Designing a minibinder against aminoglycoside N(3)-acetyltransferase

The target was an aminoglycoside N(3)-acetyltransferase from Eubacteriales: MGEIILRGEFLMNELEKLGQDLARLGVKSGDAVLVHSSMKALGTGLTPEQVLDCLQTFLGEEGTLLVPALTYENVNQEHPKFDSQETQPCIGLLPRTFWKMPGVERSTHPTHSVCARGRLAHRLTVGHEMDDTAVGPHSPFMQLAVVGGKLLFIGDVLEACTFMHGIEAIVKPPCLRETPETYLVNGEARRYIGMSDFGWGSEFQRIGDILEEPDIRRGKLLEANAYLIDARALLAVGLMKMRAEPYSFVTDISQWI

Its site spanned loops, strands and helices, mixing charged and hydrophobic patches. The starting design was an 81-residue minibinder: MKIRLEVFDLGGKLFEDIRFTDKKELEEKLKEFKEKSPDMKELKPLFDYHGQPYRNYVARDENGNIIVIRVYIKDGDNDDF

The predicted pose of the binder on its target:
């Protein structure tokens, strides 16, 4: 009896603290928020379901939670089949938990789908299939900027900022390679433009040093370092920087010569 | 254990894409590159297009052109992002 009560109080305290940390970081009820996460960095006994439910509850009935459901490891040119109902996300504990939760909608893209739940979930996911690139103008990533949404990074995981691929698709820096690809998407053959860094190293975390407050806000979510980025600011600043200095987000390879 | 080795030129053209399940096979392949390019060197690990870490090597092909060798080694299934 006493041990059960103390465990319940501990879980309530951690959930309350997570909510307080979200508010302190600048997340607001009603926001549309796309989450990249490290559950290891969060450093808690909370389950992925508890974290996702806390996020959804904090955002409220007018809010929208988005979690990338990436599949680039299990869907590729050797295994080009994607099925929205069957293809599990290849990376991330939150993605692998969220994609089958009740009320979650999934955008259609063979390698870069996004799952969403809440007020704008349909609005943000429905257009992705119109694009031939992973982070095209109708993708949930770019539509997040259109609606004035935010990106939340739980942990030091800015290098995984998928939104930056949308900036690359606009600027087309010289280090970007585009390759025609065909996938079987929900039973239908469809053509895409695959993108890669063609042997350069990715440095997307540099966007964190380029953005300034309040466009980027830093704090803690429980034990994790956390970052909250305004999606419109990310788009504007990222475009400006990459146009001016096209190699800003890849490794300087001059020392390899 | 899943090991993937990719070879690119500086123009981004992929020449080799090889999978191993055994570190010994990887070591043998890297030795082949070193024998053909004695100036091959390992650079610091980097992140790929998806934010995945890789071991990074630079070497030269038979014509003296720079090639980049990326090696991915995955031990488990539970990465967070």
């Amino acid at each position: 009896m006493g041990e059960i009560i103390l465990r319940g109080e501990f879980l309530m305290n951690e959930l309350e603290k997570l909510g307080q940390d979200l508010a302190r970081l600048g997340v607001k009820s009603g926001d549309a928020v796309l989450v990249h996460s490290s559950m290891k960095a969060l450093g808690t006994g909370l389950t992925p379901e508890q974290v996702l439910d806390c996020l959804q509850t904090f955002l409220g009935e007018e809010g929208t939670l988005l979690v990338p459901a990436l599949t680039y490891e299990n869907v590729n040119q050797e295994h080009p089949k994607f099925d929205s109902q069957e293809t599990q996300p290849c990376i991330g504990l939150l993605p692998r938990t969220f994609w089958k939760m009740p009320g979650v909608e999934r955008s259609t893209h063979p390698t870069h789908s996004v799952c969403a739940r809440g007020r704008l979930a349909h609005r943000l996911t429905v257009g992705h299939e119109m694009d031939d690139t992973a982070v095209g103008p109708h993708s949930p990533f770019m539509q997040l900027a259109v609606v004035g949404g935010k990106l939340l990074f739980i942990g030091d995981v800015l290098e995984a900022c998928t939104f930056m691929h949308g900036i690359e698709a606009i600027v087309k820096p010289p280090c970007l390679r585009e390759t025609p690809e065909t996938y079987l998407v929900n039973g239908e053959a469809r053509r895409y433009i695959g993108m890669s860094d063609f042997g350069w190293g990715s440095e997307f975390q540099r966007i964190g040093d380029i953005l300034e407050e309040p466009d980027i806000r830093r704090g803690k979510l429980l034990e994790a370092n956390a970052y909250l980025i305004d999606a419109r600011a990310l788009l504007a600043v990222g475009l400006m920087k990459m146009r001016a200095e096209p190699y800003s987000f890849v490794t300087d390879i001059s020392q390899w010569i | 254990m899943k090991i993937r080795l990719e070879v690119f030129d500086l123009g981004g053209k992929l020449f080799e894409d090889i999978r191993f399940t055994d570190k010994k096979e990887l070591e043998e392949k890297l030795k082949e590159f070193k024998e053909k390019s004695p100036d091959m060197k390992e650079l610091k690990p980097l992140f790929d297009y998806h934010g995945q870490p890789y071991r990074n090597y630079v070497a030269r092909d038979e014509n003296g052109n720079i090639i980049v060798i990326r090696v991915y080694i995955k031990d488990g299934d539970n990465d967070d992002f």

Structures and binding effects alike were computed rather than measured, so experiments might show otherwise. Every replacement was in the binder, and target residues are identified as such.

In the first step, p.Lys41Leu/p.Asn56Met/p.Arg70Lys was predicted to bind more weakly than the starting design and was dropped. Arg70 had formed a salt bridge with target Asp197 and a hydrogen bond to the backbone of target Trp200. Lysine keeps the charge but may not manage both, although no reliable pose emerged to check this.

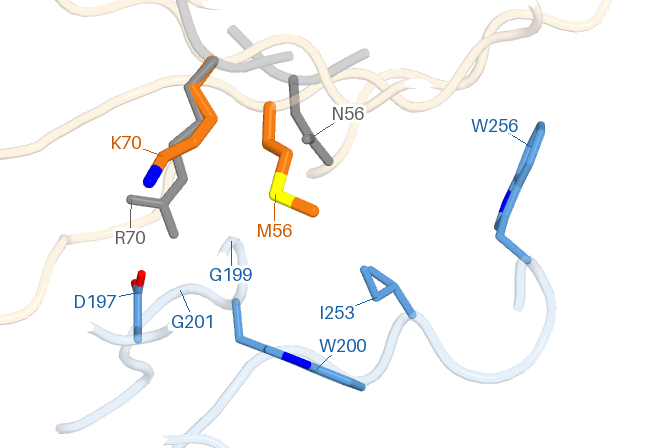
Replacements p.Arg70Lys/p.Asn56Met near target Asp197, Trp200 and Trp256, with old side chains gray, new ones orange and target residues blue. These views use one predicted model apiece and draw its polar contacts as dashes; a bond that most other predictions lack is treated as absent in the text.

With p.Phe8Tyr/p.Leu46Lys/p.Phe81Asp, predicted binding worsened, and the starting design stayed. Leu46 had rested against target Trp256, and Phe81 against target Ile91 and Ala160. Charges may have suited these nonpolar surfaces poorly, but the variant's placement was uncertain.

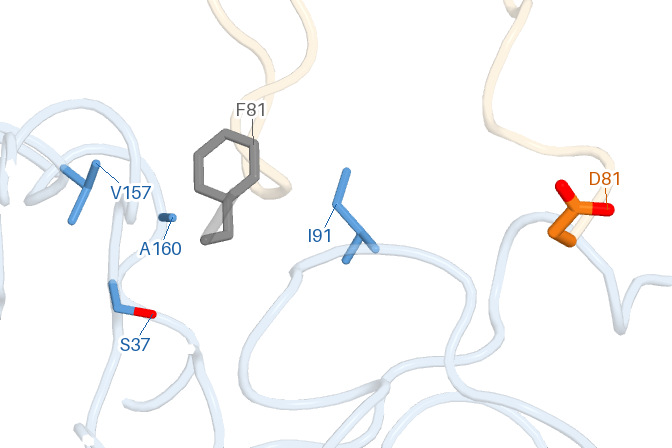
Replacement p.Phe81Asp, overlaid on the earlier pose, near target Ile91 and Ala160.

Taken as a set, p.Gly12Leu/p.Tyr49His/p.Arg70Ser appeared to disfavor modelled binding and was discarded. Tyr49 had hydrogen-bonded to target His165 and Glu168. The new pose was unreliable, but histidine has less reach, and serine could not replace the Arg70 salt bridge.

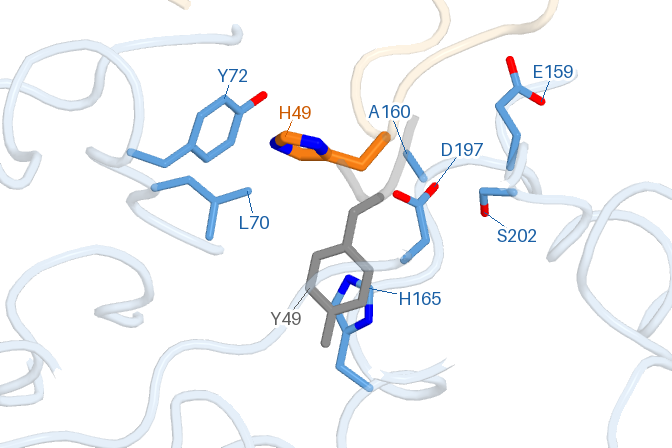
Replacement p.Tyr49His, overlaid on the earlier pose, near target His165.

The pair p.Leu46Asn/p.His50Tyr amounted to a large upgrade in predicted binding and became the running best. Asn46 traded leucine's packing for contact with target Glu159 and a hydrogen bond to the backbone of target Ser202. Whereas His50 had leaned on target Tyr72, Tyr50 packed against target Thr111 and His112 and hydrogen-bonded to target Glu181. The amide and hydroxyl plausibly suited these polar partners, but the pose also shifted, so neither could be credited alone.

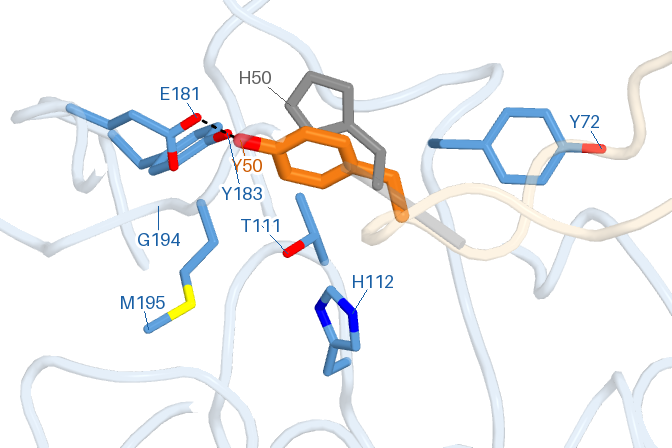
Replacement p.His50Tyr near target Thr111, His112 and Glu181, with the earlier binder overlaid on the variant's pose.

The p.Asp39Tyr/p.Phe81Val variant was expected to bind far more weakly than the running best and was dropped. Asp39 had touched target Trp256, while Phe81 nestled among target His36, Leu70, Ile91 and Ala160. Valine may have underfilled that space, though the complex could not be modelled confidently.

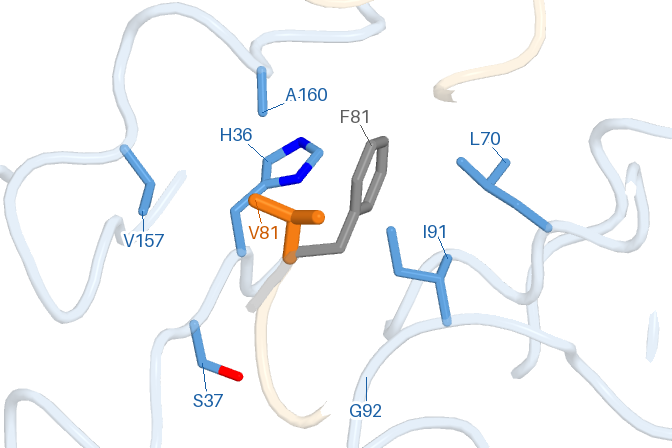
Replacement p.Phe81Val near target His36, Leu70 and Ile91.

For p.Leu10Phe/p.Met40Arg/p.Lys74Met, computed binding worsened sharply, and the running best stood. Leu10 had packed against target Ile253, and Lys74 had paired with target Glu73. Added bulk or altered charge might have been responsible, but no dependable pose showed which.

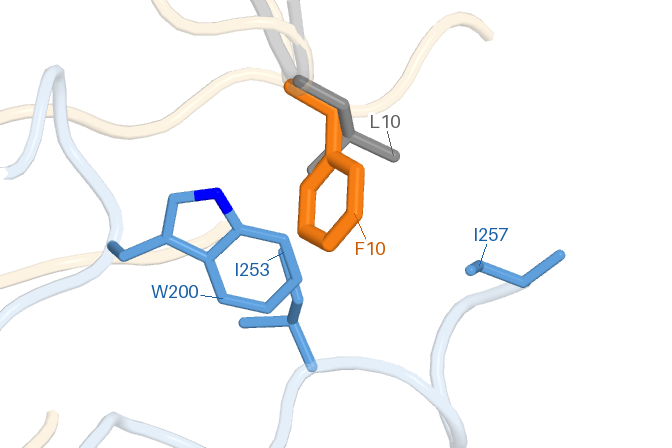
Replacement p.Leu10Phe, overlaid on the earlier pose, near target Ile253.

Together, p.Lys41Leu/p.Phe47Tyr/p.Asp79Phe appeared to disfavor predicted binding strongly and were set aside. Asp79, in the binder's tail, had formed a salt bridge with target Arg96, which phenylalanine cannot do. Lys41 and Phe47 had also touched the target, and the uncertain pose left the cause open.

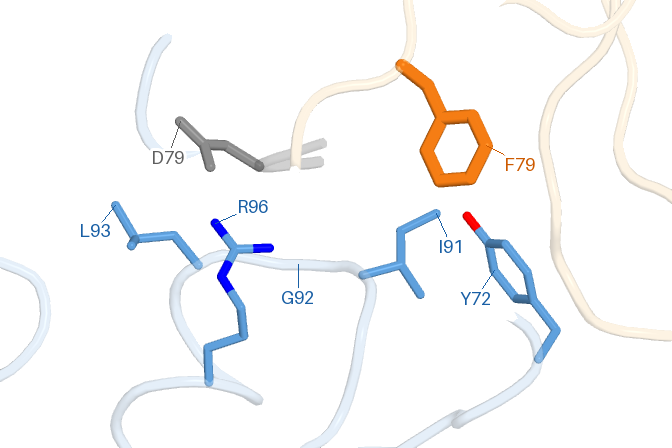
Replacement p.Asp79Phe, overlaid on the earlier pose, near target Leu93 and Arg96.

The set p.Arg19Gln/p.Leu43Tyr/p.Arg70Pro was a large downgrade in modelled binding and was not kept. Leu43 had lain against target Thr251. No trustworthy pose resulted, but proline would remove the charge facing target Asp197 and might distort the binder's strand.

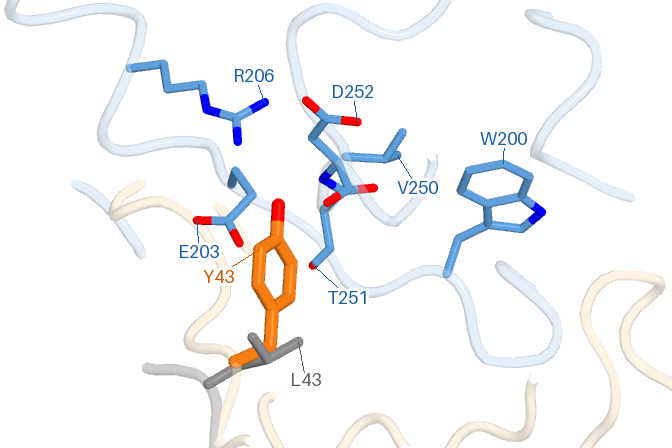
Replacement p.Leu43Tyr, overlaid on the earlier pose, near target Thr251.

The p.Phe8Asn/p.Gly11Glu variant was predicted to bind more strongly than the running best and took its place. Asn8 retained contact with target Phe198 but not target Gly199. Glu11, in the adjoining loop, only grazed target Arg177 and Phe198. Attraction to the arginine may have helped, although such light contacts did not fully explain the gain.

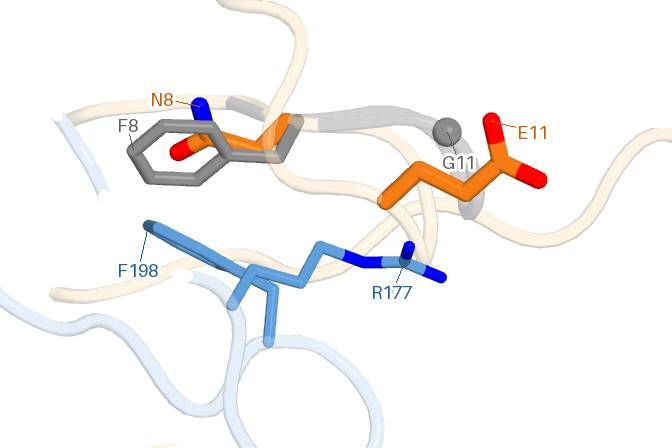
Replacements p.Phe8Asn/p.Gly11Glu near target Arg177 and Phe198, with the earlier binder overlaid on the variant's pose.

With p.Glu11Gly/p.Asn46Lys, predicted binding worsened, so Glu11 and Asn46 stayed. Lys46 gained a salt bridge with target Glu203 and a hydrogen bond to target Thr251, but lost the bond to the backbone of target Ser202. That loss, or the removal of Glu11, may have outweighed the gains.

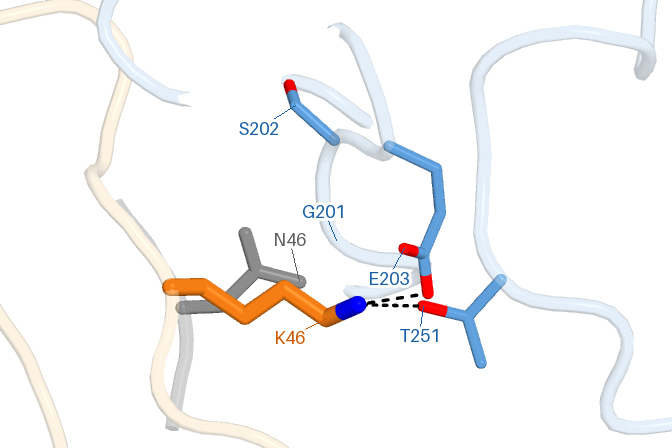
Replacement p.Asn46Lys near target Ser202, Glu203 and Thr251.

Taken as a pair, p.Ile66Arg/p.Asn78Thr appeared to disfavor computed binding and was dropped. Arg66 exchanged packing against target Ile257 for hydrogen bonds to the backbone of target Ser254 and Ile257, while Thr78 lost a backbone bond with target Gly92. The new polar contacts perhaps repaid too little of either loss.

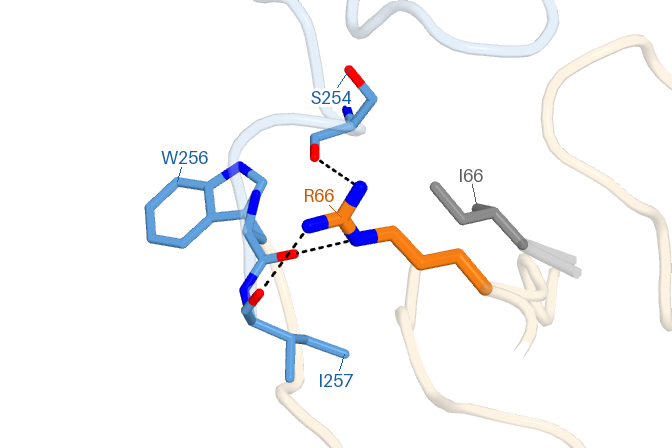
Replacement p.Ile66Arg near target Ser254 and Ile257.

The set p.Lys74Glu/p.Asn78Tyr/p.Phe81Tyr was an upgrade in predicted binding and was carried forward. Tyr78 gave up the backbone bond with target Gly92 to pack against and hydrogen-bond with target Glu73. However, Glu74 now faced that glutamate with a like charge, and Tyr81 lost phenylalanine's packing and backbone bond. Tyr78 may have compensated, but the contacts explained the result poorly.

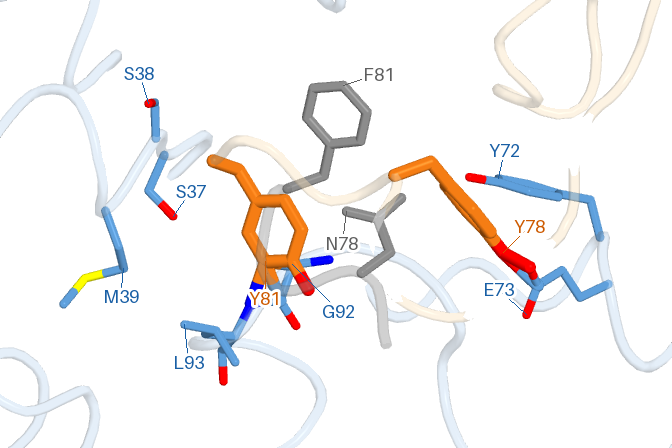
Replacements p.Phe81Tyr/p.Asn78Tyr near target Ser37, Glu73 and Gly92, with the earlier binder overlaid on the variant's pose.

The p.Gly12Val/p.Tyr78His variant was expected to bind far more weakly than the running best and was discarded. Its pose was uncertain. Histidine may have fallen short of target Glu73, or valine may have strained the binder's loop beside target Phe198.

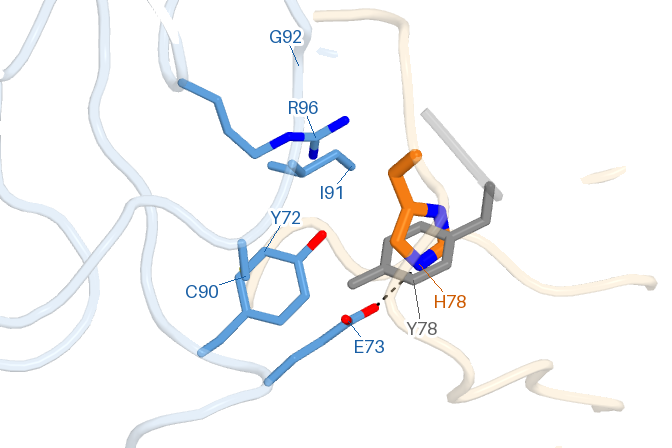
Replacement p.Tyr78His near target Tyr72 and Glu73.

For p.Gly12Val/p.Arg70Trp/p.Tyr78Trp, modelled binding worsened greatly, and the running best stood. The tryptophans removed the charge facing target Asp197 and the hydroxyl near target Glu73. No reliable pose emerged, and Val12, shared with the previous step, could have contributed to both results.

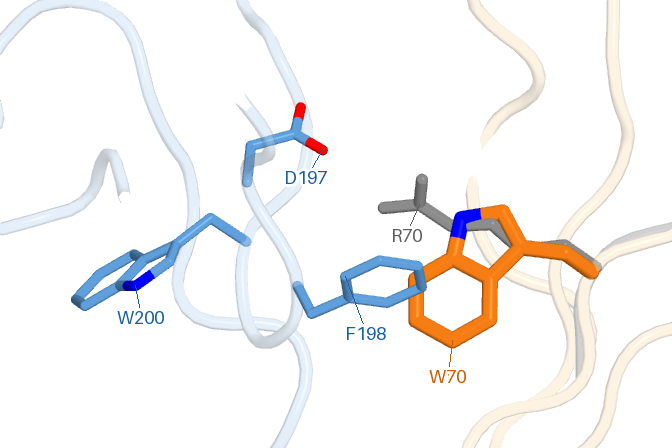
Replacement p.Arg70Trp, overlaid on the earlier pose, near target Asp197 and Phe198.

In combination, p.Lys44His/p.Gly51Phe/p.Arg70Tyr appeared to disfavor predicted binding heavily and were dropped. Lys44 and Arg70 had formed salt bridges with target Glu203 and Asp197, respectively. Both were probably lost, and Phe51 may have crowded target Tyr72, though the binder could not be placed with confidence.

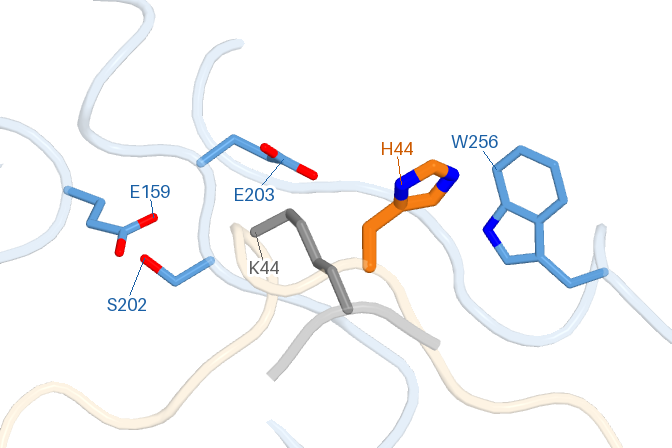
Replacement p.Lys44His, overlaid on the earlier pose, near target Glu203.

The pair p.Asp48Ser/p.Tyr54Phe was a steep downgrade in computed binding and was not kept. Asp48 had only brushed target His165, and Tyr54 target Trp200. These contacts explained neither the drop nor the uncertain pose.

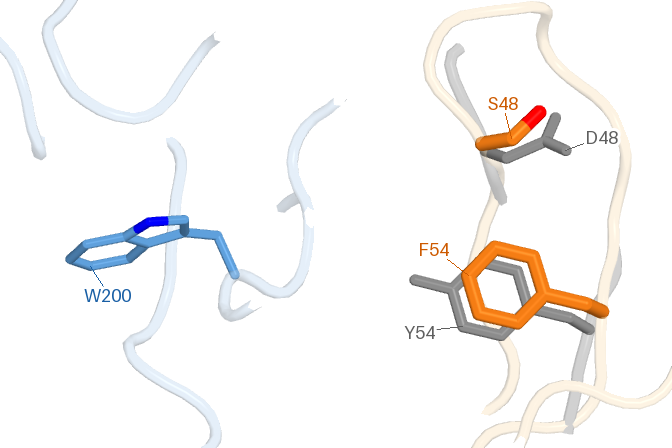
Replacements p.Asp48Ser/p.Tyr54Phe shown with target Trp200.

The p.Lys44Arg/p.Gly51Tyr/p.Glu74Gln variant was predicted to bind far more weakly than the running best and was rejected. Arg44 kept the salt bridge with target Glu203, while Tyr51 and Gln74 hardly met the target. Elsewhere, Arg19 lost its salt bridge with target Glu78, and Asp48 approached the like-charged target Asp197, suggesting an indirect cost.

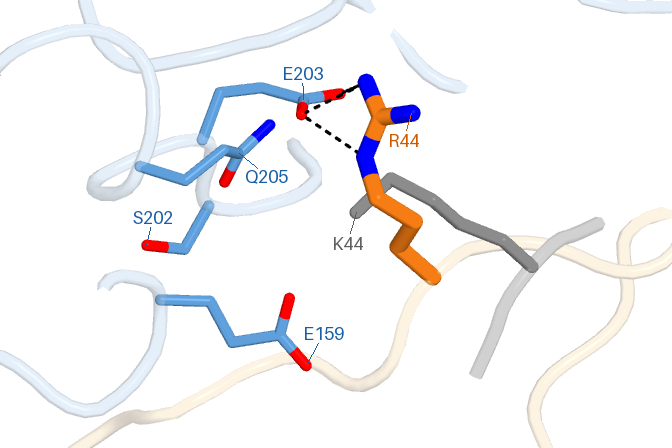
Replacement p.Lys44Arg near target Glu203.

The overall best carried p.Phe8Asn/p.Gly11Glu/p.Leu46Asn/p.His50Tyr/p.Lys74Glu/p.Asn78Tyr/p.Phe81Tyr. Its interface was modelled confidently, and its predicted binding was far better than the starting design's. Its sequence was: MKIRLEVNDLEGKLFEDIRFTDKKELEEKLKEFKEKSPDMKELKPNFDYYGQPYRNYVARDENGNIIVIRVYIEDGDYDDY

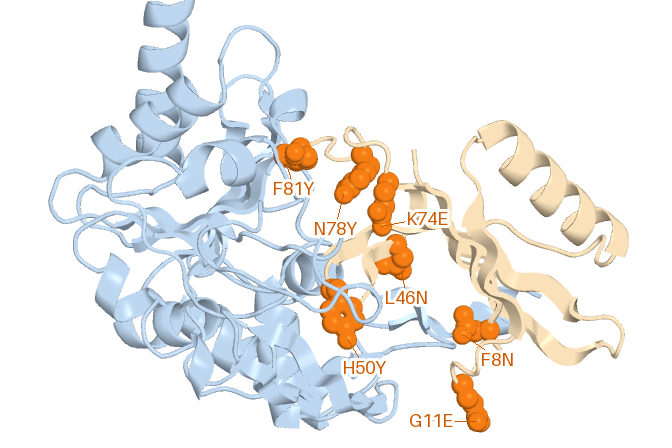
The whole final complex, with the target pale blue, the binder pale orange and side chains differing from the start as orange spheres.

The predictions favored side chains that both packed and hydrogen-bonded: Asn46 at target Ser202, Tyr49 at target His112 and Ala134, Tyr50 at target Glu181, and Tyr78 at target Glu73. Complementary charges accompanied them, with Arg70, Lys44 and Arg19 meeting target Asp197, Glu203 and Glu78, and Glu11 meeting target Arg177 in the final model. Aliphatic Leu10, Leu43, Val58, Ile66 and Val68 covered the target's end, from Ile253 to Ile257.

The predictions disfavored variants that replaced Arg70, enlarged Gly12 or Gly51, put lysine at binder position 46, or removed the aromatic ring at binder position 81. Because replacements always came in groups, each of these preferences remained an inference.